Target, a nucleotidyltransferase (possibly one domain of it) from unclassified Candidatus Dependentiae: MEALNGKYETCIQALKTLKEGIDSIDILKQQTFTGISNEDLKKIFRDSIIQRFEYSFDCVWKYLKLFLENQKIILEIKSPKYIFRQLMAIGIINEEECLTGMQMVDDRNLTTHLYNEKKTNEIAINILQYHKLMKTIMEKSKPELCLGSN

Starting binder: SKVIAEIEFLIAFLEGQLKTLERFLKDPQKNKEAAEGEDAEEYQEQIAQILVQISKVKEQIAILRKLLEEEEEKEEEEEEEEEQ

A model of the two together, with the target as the first chain:
């Protein structure tokens, strides 16, 4: 329970920083600075949001693995996509949310090797819906809902 | 100025990310010390990826701090010209 609570709080903190990044994207529109282009600034800002997504996703899916294990669910496969299928099986998410989760896993895997600006921008656009999904899942997976705690 | 404030905002944005990454480094470091074999290697891979992310953020901050110094110098020169 203490480990589950600690990991939950870390995920909430990560999601907060991701939300701050998303909310800040509109603040730095169309600015010109001496010595750096607006496009380069946008890339730095975008890359920061993608990194916030990376560690938020990594934290969330590992928390959900621990949460399901504390629900005494035997996890035959230890992958993020299997975790989302298990969440659907126990009713925490519906089919549409599960499909979004599958897309989120694919996009997270692609962030390791982002050499294509078009794909990078597509992933960045999707991060808003991914944050919403992760936030919703975390609200339905609080440690106090876990069987066998304390 | 507005330009200086925007550069300062982006630096603070990245410094917040740096603090978060440093926080996330603590758990895999602790778990690696308690783990053996393949589990220890998995935590080491997590640590290495976080360290790469930290290095990238630090480099971006350094670039922006240099830009901030240049912009402050530009505004100082403009103020001197206006006083003439």
């Amino acid at each position: 329970m203490e480990a589950l609570n600690g990991k939950y709080e870390t995920c909430i903190q990560a999601l907060k920083t991701l939300k701050e990044g998303i909310d800040s994207i509109d603040i730095l529109k169309q600015q010109t600075f001496t010595g750096i282009s607006n496009e380069d600034l946008k890339k730095i800002f975008r890359d920061s949001i993608i990194q916030r997504f990376e560690y938020s996703f990594d934290c969330v899916w590992k928390y959900l693995k621990l949460f399901l294990e504390n629900q005494k669910i035997i996890l035959e496969i230890k992958s993020p996509k299997y975790i989302f299928r298990q969440l659907m099986a126990i009713g925490i998410i519906n089919e549409e949310e599960c499909l979004t989760g599958m897309q989120m896993v694919d996009d997270r895997n692609l962030t390791t090797h982002l050499y294509n600006e078009k794909k990078t921008n597509e992933i960045a656009i999707n991060i808003l819906q991914y944050h919403k999904l992760m936030k919703t899942i975390m609200e339905k997976s609080k440690p106090e809902l876990c069987l066998g705690s304390n | 100025s507005k330009v200086i404030a925007e550069i300062e905002f982006l630096i603070a944005f990245l410094e917040g990310q740096l603090k978060t990454l440093e926080r996330f480094l603590k758990d895999p470091q602790k778990n690696k010390e308690a783990a053996e074999g393949e589990d220890a290697e998995e935590y080491q891979e997590q640590i290495a990826q976080i360290l790469v992310q930290i290095s990238k953020v630090k480099e971006q901050i350094a670039i922006l701090r240099k830009l901030l110094e240049e912009e402050e110098e530009k505004e100082e020169e403009e103020e001197e010209e206006e006083e003439q």

The target site is mostly helical. It includes a nonpolar patch of Leu28, Leu41, Ile44 and Phe45, loop residues Gln31 and Phe33, and a more polar stretch around Ser48, Gln51, Arg52 and Tyr55. The binder has two helices and starts with most of its contacts on the first.

All structures and binding changes here are computed, and none is confirmed by measurement. Every swap is in the binder, and each variant is built on and compared with the reference, the best design so far.

True or false: Val3Leu/Val57Ser strengthens binding to the target.

Prediction: True, binding improves. On the first helix, Val3 has no steady contact, while the longer Leu3 just reaches target Asn38 and Leu41. On the second, Val57 only grazes target Gln51, whereas the Ser57 hydroxyl hydrogen-bonds to it. Binder Gln17 also gains a hydrogen bond to target Arg52. Either swap could be responsible, and both are carried forward.

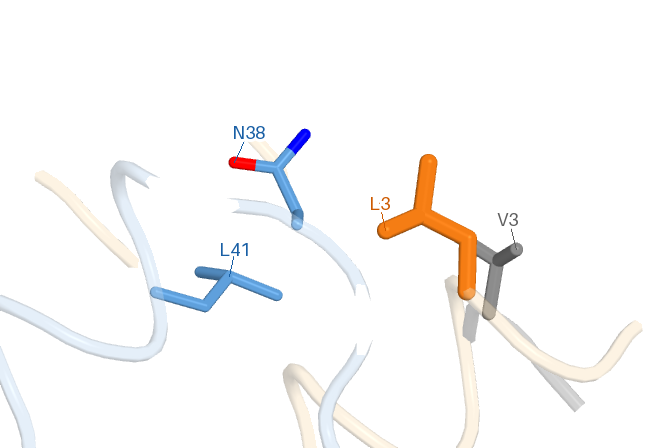
Val3Leu near target Asn38 and Leu41, with the old side chain gray, the new one orange and target residues blue. These views use one predicted model apiece and draw its polar contacts as dashes; the discussion ignores those that don't recur across predictions.

How does Phe13Asp/Gln49Tyr change affinity for the target?

Prediction: Probably lowers it. Binder Phe13 rests against target Gly21, Phe45, Ser48, Ile49 and Arg52. Asp13 trades that packing for a salt bridge with Arg52 and sits near the like charge of target Glu20. Position 49 goes from brushing target Asp58 and Lys62 to packing on Tyr55, and the binder shifts. The new contacts seemingly cannot repay the loss of the ring.

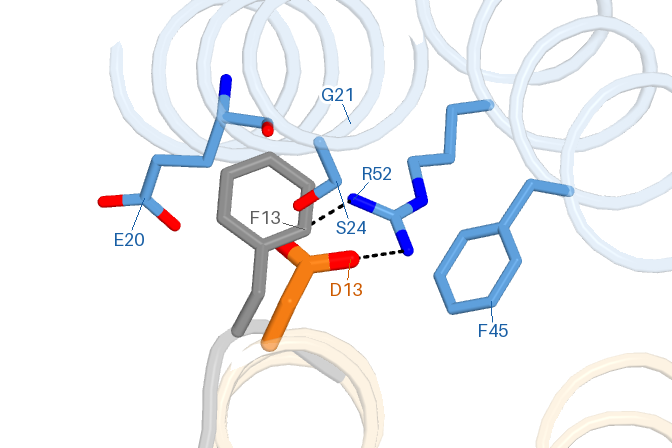
Phe13Asp with target Glu20, Gly21, Ser24, Phe45 and Arg52.

Which direction does binding move with Leu3Met/Phe24Asn?

Prediction: Sharply downward. No reliable bound structure emerges, so the new contacts are unknown. In the reference, Leu3 scarcely meets the target, while Phe24 covers target Thr10, Gln13, Ala14 and Tyr55. Putting a small polar amide on that surface is the likelier cause, though the swaps are not separated.

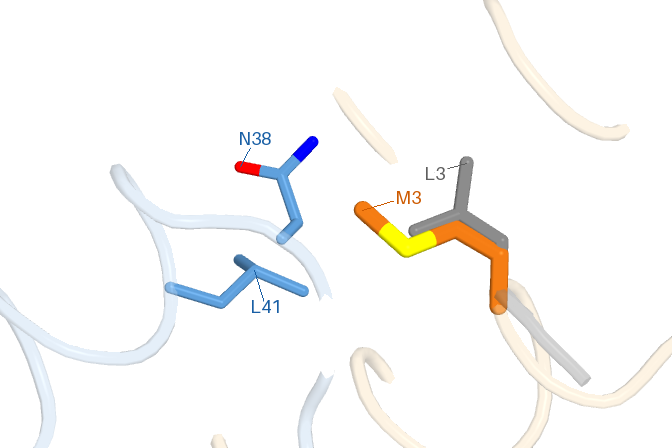
Leu3Met with target Asn38 and Leu41.

Assume Lys2Trp/Lys56Val were introduced. Is binding expected to drop?

Prediction: Yes, steeply, and the binder has no dependable placement. Lys2 only skims target Thr34, Gly35 and Ser37, and Lys56 skims target Gln51 and Glu54. Two positive charges give way to nonpolar groups, but such light contacts do not explain so large a change.

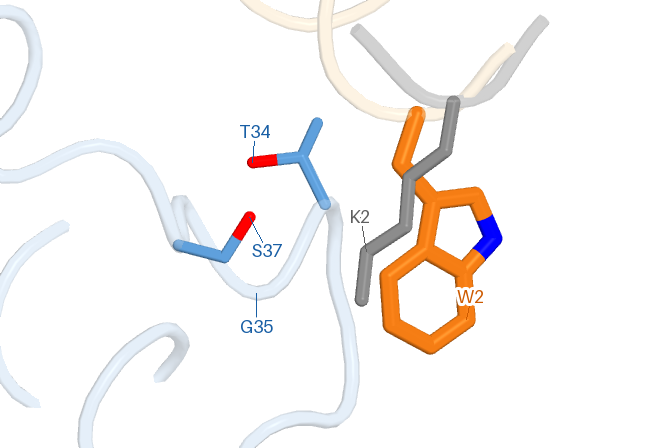
Lys2Trp with target Thr34, Gly35 and Ser37.

True or false: Glu6Met strengthens binding to the target.

Prediction: True, it binds better. Glu6, early in the first helix, packs on target Ile36 and hydrogen-bonds to the backbone of Ser37. Met6 lies against target Leu28 and Gln31 instead. This lone swap earns the credit, plausibly because a flexible, uncharged chain suits the edge of the nonpolar patch better than a carboxylate. Met6 joins the reference.

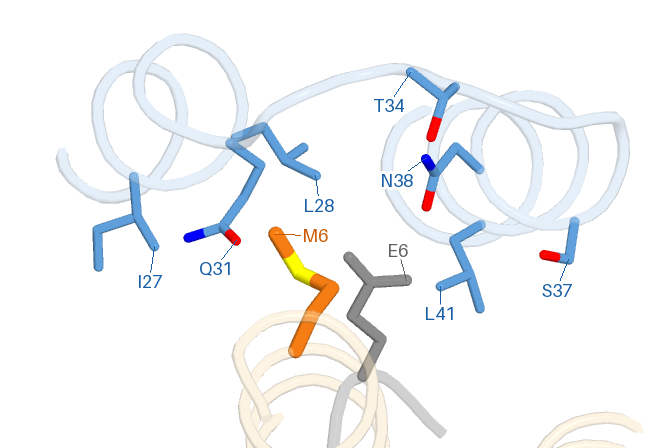
Glu6Met among target Ile27, Leu28, Gln31, Ser37 and Leu41.

How does Thr20Tyr/Leu64Met change affinity for the target?

Prediction: Probably lowers it greatly. Binder Thr20 fits against target Thr17 and Tyr55. Tyr20 reaches target Gln13, Ala14 and Tyr55 and hydrogen-bonds to the backbone of Thr10, while position 64 keeps its contact with target Ile44. However, binder Ile7 and Leu10 lose target Leu41, and binder Phe24 loses target Ala14. The large ring may gain its contacts by unseating the rest of the helix.

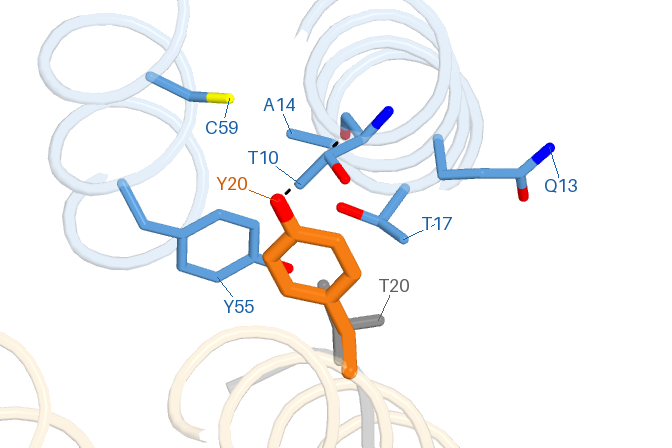
Thr20Tyr with target Thr10, Gln13, Ala14, Thr17 and Tyr55.

Which direction does binding move with Phe13Pro/Ser57Asp?

Prediction: Far downward. The binder sits in a different orientation, with Pro13 touching target Asp47 and Ser48 in place of the broad surface under Phe13. Asp57 loses the serine's hydrogen bond to target Gln51 and finds no steady partner. Proline lacks a backbone NH, so it may also distort the first helix.

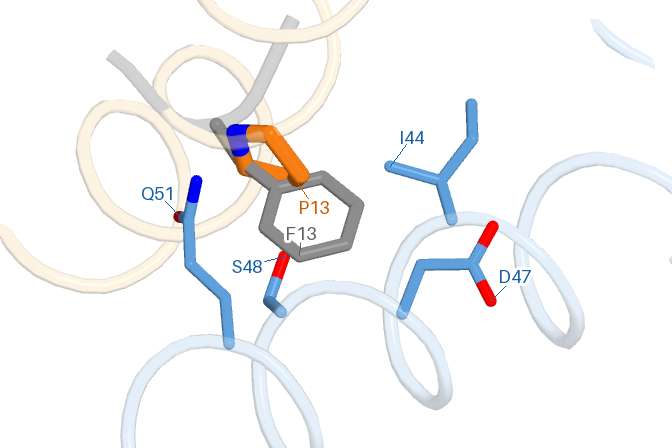
Phe13Pro with target Ile44, Asp47, Ser48 and Gln51.

Assume Glu42Tyr/Lys56Gly were introduced. Is binding expected to drop?

Prediction: Yes, by a lot. Both swaps lie on the second helix. Glu42 forms a salt bridge with target Lys65, whereas Tyr42 packs on target Lys62. Lys56 leans on target Gln51, and Gly56 has no lasting contact. The lost charges could matter, as could glycine's tendency to loosen a helix.

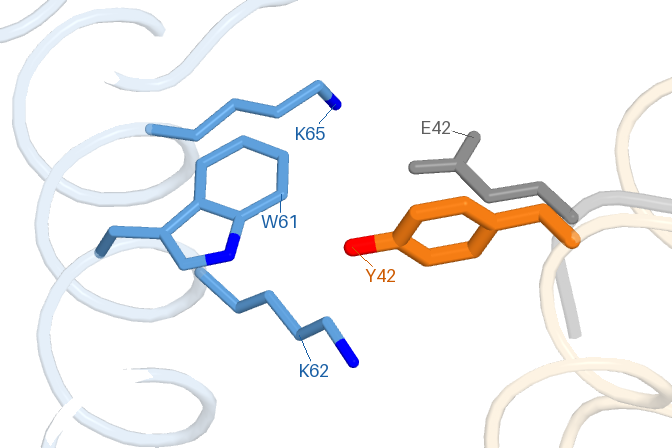
Glu42Tyr with target Trp61, Lys62 and Lys65.

True or false: Gln17Phe strengthens binding to the target.

Prediction: False; binding gets weaker. Binder Gln17, midway along the first helix, hydrogen-bonds to target Ser48, Gln51 and Arg52. Phe17 packs on target Thr17, Gln51 and Arg52 but cannot make those bonds. With no second swap involved, this suggests that the polar cluster prefers an amide, which both donates and accepts hydrogen bonds.

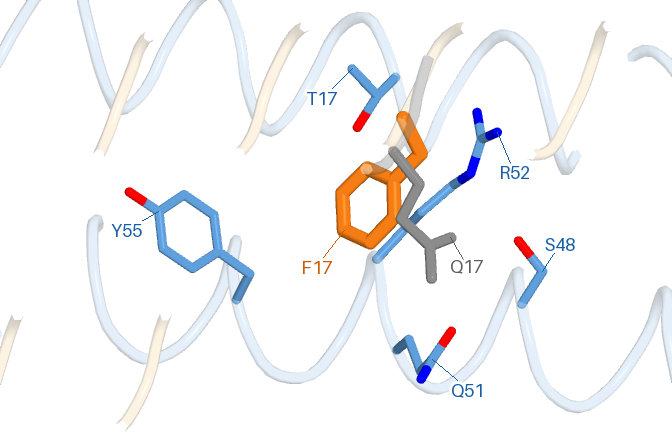
Gln17Phe with target Thr17, Ser48, Gln51, Arg52 and Tyr55.

How does Phe13Pro/Leu67Ala change affinity for the target?

Prediction: Probably lowers it substantially. Of the target residues under Phe13, Pro13 keeps only Ser48. The binder shifts, and its Gln17 loses the hydrogen bonds to target Ser48 and Gln51. Position 67 goes from grazing target Leu41 to packing on Phe33. Proline has now accompanied a large predicted loss with two different partner swaps, making it the main suspect.

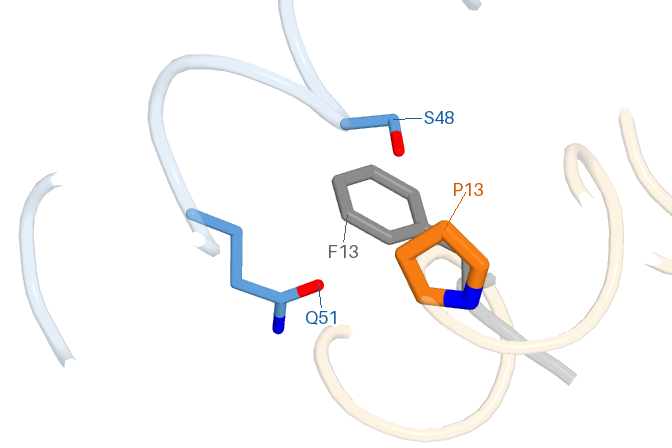
Phe13Pro with target Ser48 and Gln51.

Which direction does binding move with Gln17Asp/Thr20Leu?

Prediction: Downward. Asp17 hydrogen-bonds to target Ser48 and Tyr55 and forms a salt bridge with Arg52, but lacks the glutamine's bond to Gln51. Leu20 leaves target Thr17 for Gln13 and Ala14 while keeping Tyr55, and binder Phe24 again loses target Ala14. The shorter reach at 17 or the added bulk at 20 may outweigh the new charge pair.

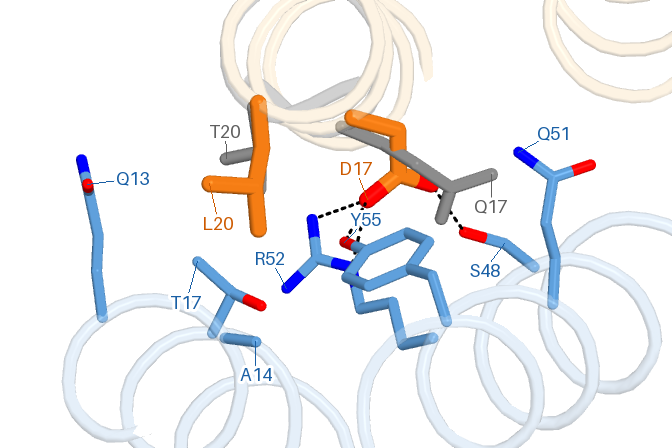
Gln17Asp/Thr20Leu with target Gln13, Ala14, Ser48, Gln51, Arg52 and Tyr55.

Assume Leu14Gln/Arg23Tyr were introduced. Is binding expected to drop?

Prediction: No, it stays about level. Leu14 lightly touches target Ile44 and Ser48, and Gln14 hydrogen-bonds to Ser48. Arg23 grazes target Gln13, while Tyr23 has no steady contact. Elsewhere, binder Gln53 gains hydrogen bonds to target Gln51, but binder Thr20 loses target Tyr55. Gains and losses may cancel, and the reference stands.

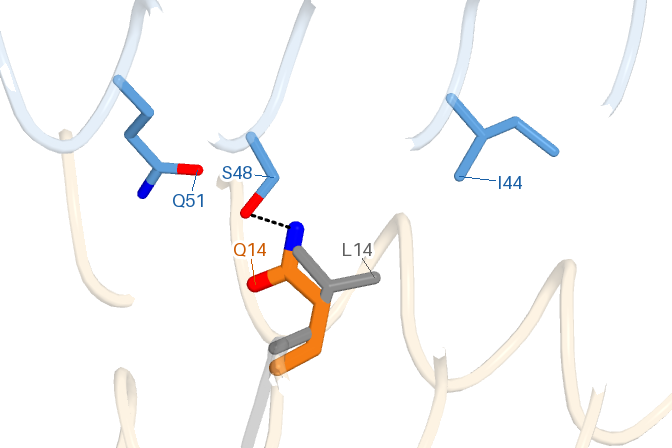
Leu14Gln with target Ile44, Ser48 and Gln51.

True or false: Phe24Asn/Gln46Asp strengthens binding to the target.

Prediction: False; binding gets much weaker, and no trustworthy complex is found. The swaps remove Phe24, which packs on target Thr10, Ala14 and Tyr55, and Gln46, which packs on target Lys62. Both variants containing Asn24 lose a defined placement, which hints that this position needs a nonpolar side chain.

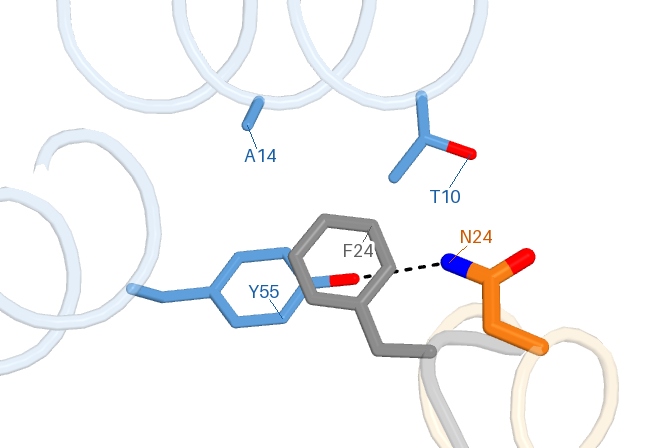
Phe24Asn with target Thr10, Ala14 and Tyr55.

How does Thr20Gln/Ser57Tyr change affinity for the target?

Prediction: Probably lowers it sharply. The binder adopts a different arrangement in which neither new residue holds a steady contact. Position 20 gives up target Thr17 and Tyr55, and position 57 gives up its hydrogen bond to target Gln51. Both side chains grow, so crowding is a possible cause.

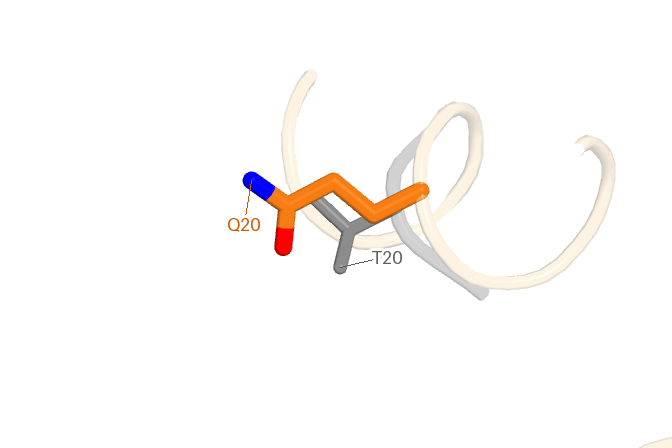
Thr20Gln, with no target residue close enough to be drawn.

Which direction does binding move with Leu10Glu/Glu42Asp?

Prediction: Steeply downward, with no convincing bound structure. In the reference, Leu10 packs on target Leu41 and Phe45, and Glu42 pairs with target Lys65. Asp42 keeps the charge on a shorter chain. Glu10 would push a charge into the nonpolar patch, which seems the more damaging change.

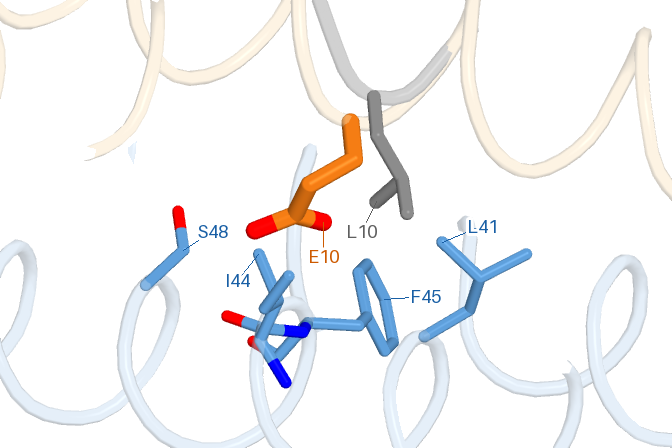
Leu10Glu with target Leu41, Ile44, Phe45 and Ser48.

Assume Phe9Tyr/Phe24Tyr were introduced. Is binding expected to drop?

Prediction: Yes, severely, and the binder's position becomes uncertain. Each swap adds just a hydroxyl. Phe9 only brushes target Ser24, while Phe24 lies against target Thr10, Ala14 and Tyr55. A polar tip may be unwelcome at 24, but Tyr9 cannot be ruled out.

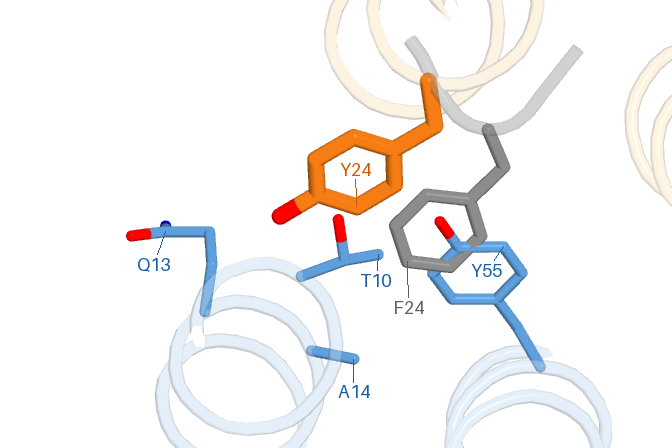
Phe24Tyr with target Thr10, Gln13, Ala14 and Tyr55.

True or false: Phe24Leu/Glu70Arg strengthens binding to the target.

Prediction: True, binding improves. Leu24 stays on target Tyr55 but lets go of Thr10 and Ala14. Position 70 has no steady contact before or after, and binder Glu42 loses its salt bridge to target Lys65. These contacts do not explain the gain, which could come from an easier fit at 24 or the charge reversal at 70. Both swaps are kept.

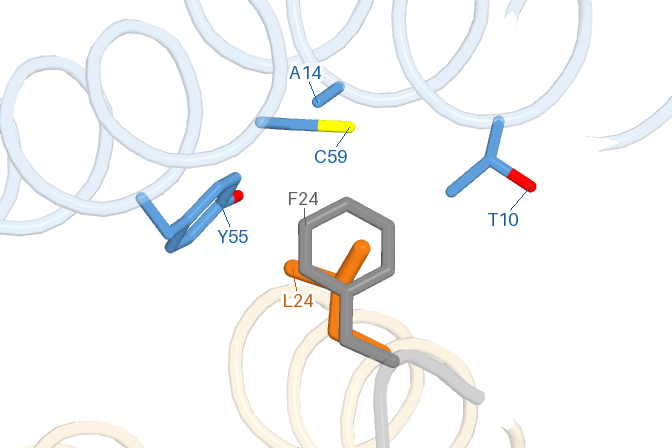
Phe24Leu with target Thr10, Ala14, Tyr55 and Cys59.

The best design overall carries Val3Leu/Glu6Met/Phe24Leu/Val57Ser/Glu70Arg. It is predicted to bind far better than the start, with a confidently modelled interface.

Final binder: SKLIAMIEFLIAFLEGQLKTLERLLKDPQKNKEAAEGEDAEEYQEQIAQILVQISKSKEQIAILRKLLEREEEKEEEEEEEEEQ

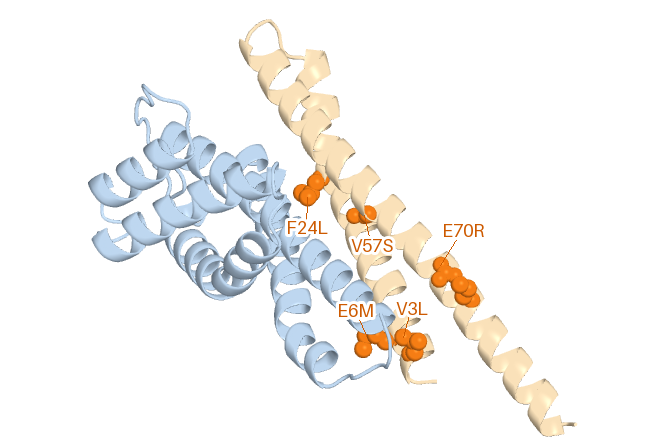
The whole final complex, with the target pale blue, the binder pale orange and side chains that differ from the start as orange spheres.

For this target, the predictions favor a first helix that begins with nonpolar side chains. Binder Leu3, Met6, Ile7 and Leu10 cover target Leu28, Phe33, Leu41 and Phe45, with Met6 the only gain traced to a single swap. Binder Phe13 follows, laying its ring over target Gly21, Phe45, Ser48, Ile49 and Arg52.

The middle of the site favors neutral hydrogen-bonding groups: binder Gln17 for target Ser48, Gln51 and Arg52, and a small Ser57 for target Gln51. Target Tyr55 is met by a compact Thr20 and nonpolar Leu21 and Leu24 on the binder. The second helix adds Gln46 against target Lys62, and Gln60 and Leu64 against target Ile44.

The predictions disfavor charge at binder positions 10 and 13, proline at 13, phenylalanine or aspartate at 17, larger side chains at 20, aspartate or tyrosine at 57, polar groups at 24, and valine or glycine in place of Lys56. Apart from Phe17, these warnings all come from paired swaps and remain inferences. New salt bridges or hydrogen bonds bring no predicted benefit in the variants where existing packing is lost at 13 or 20.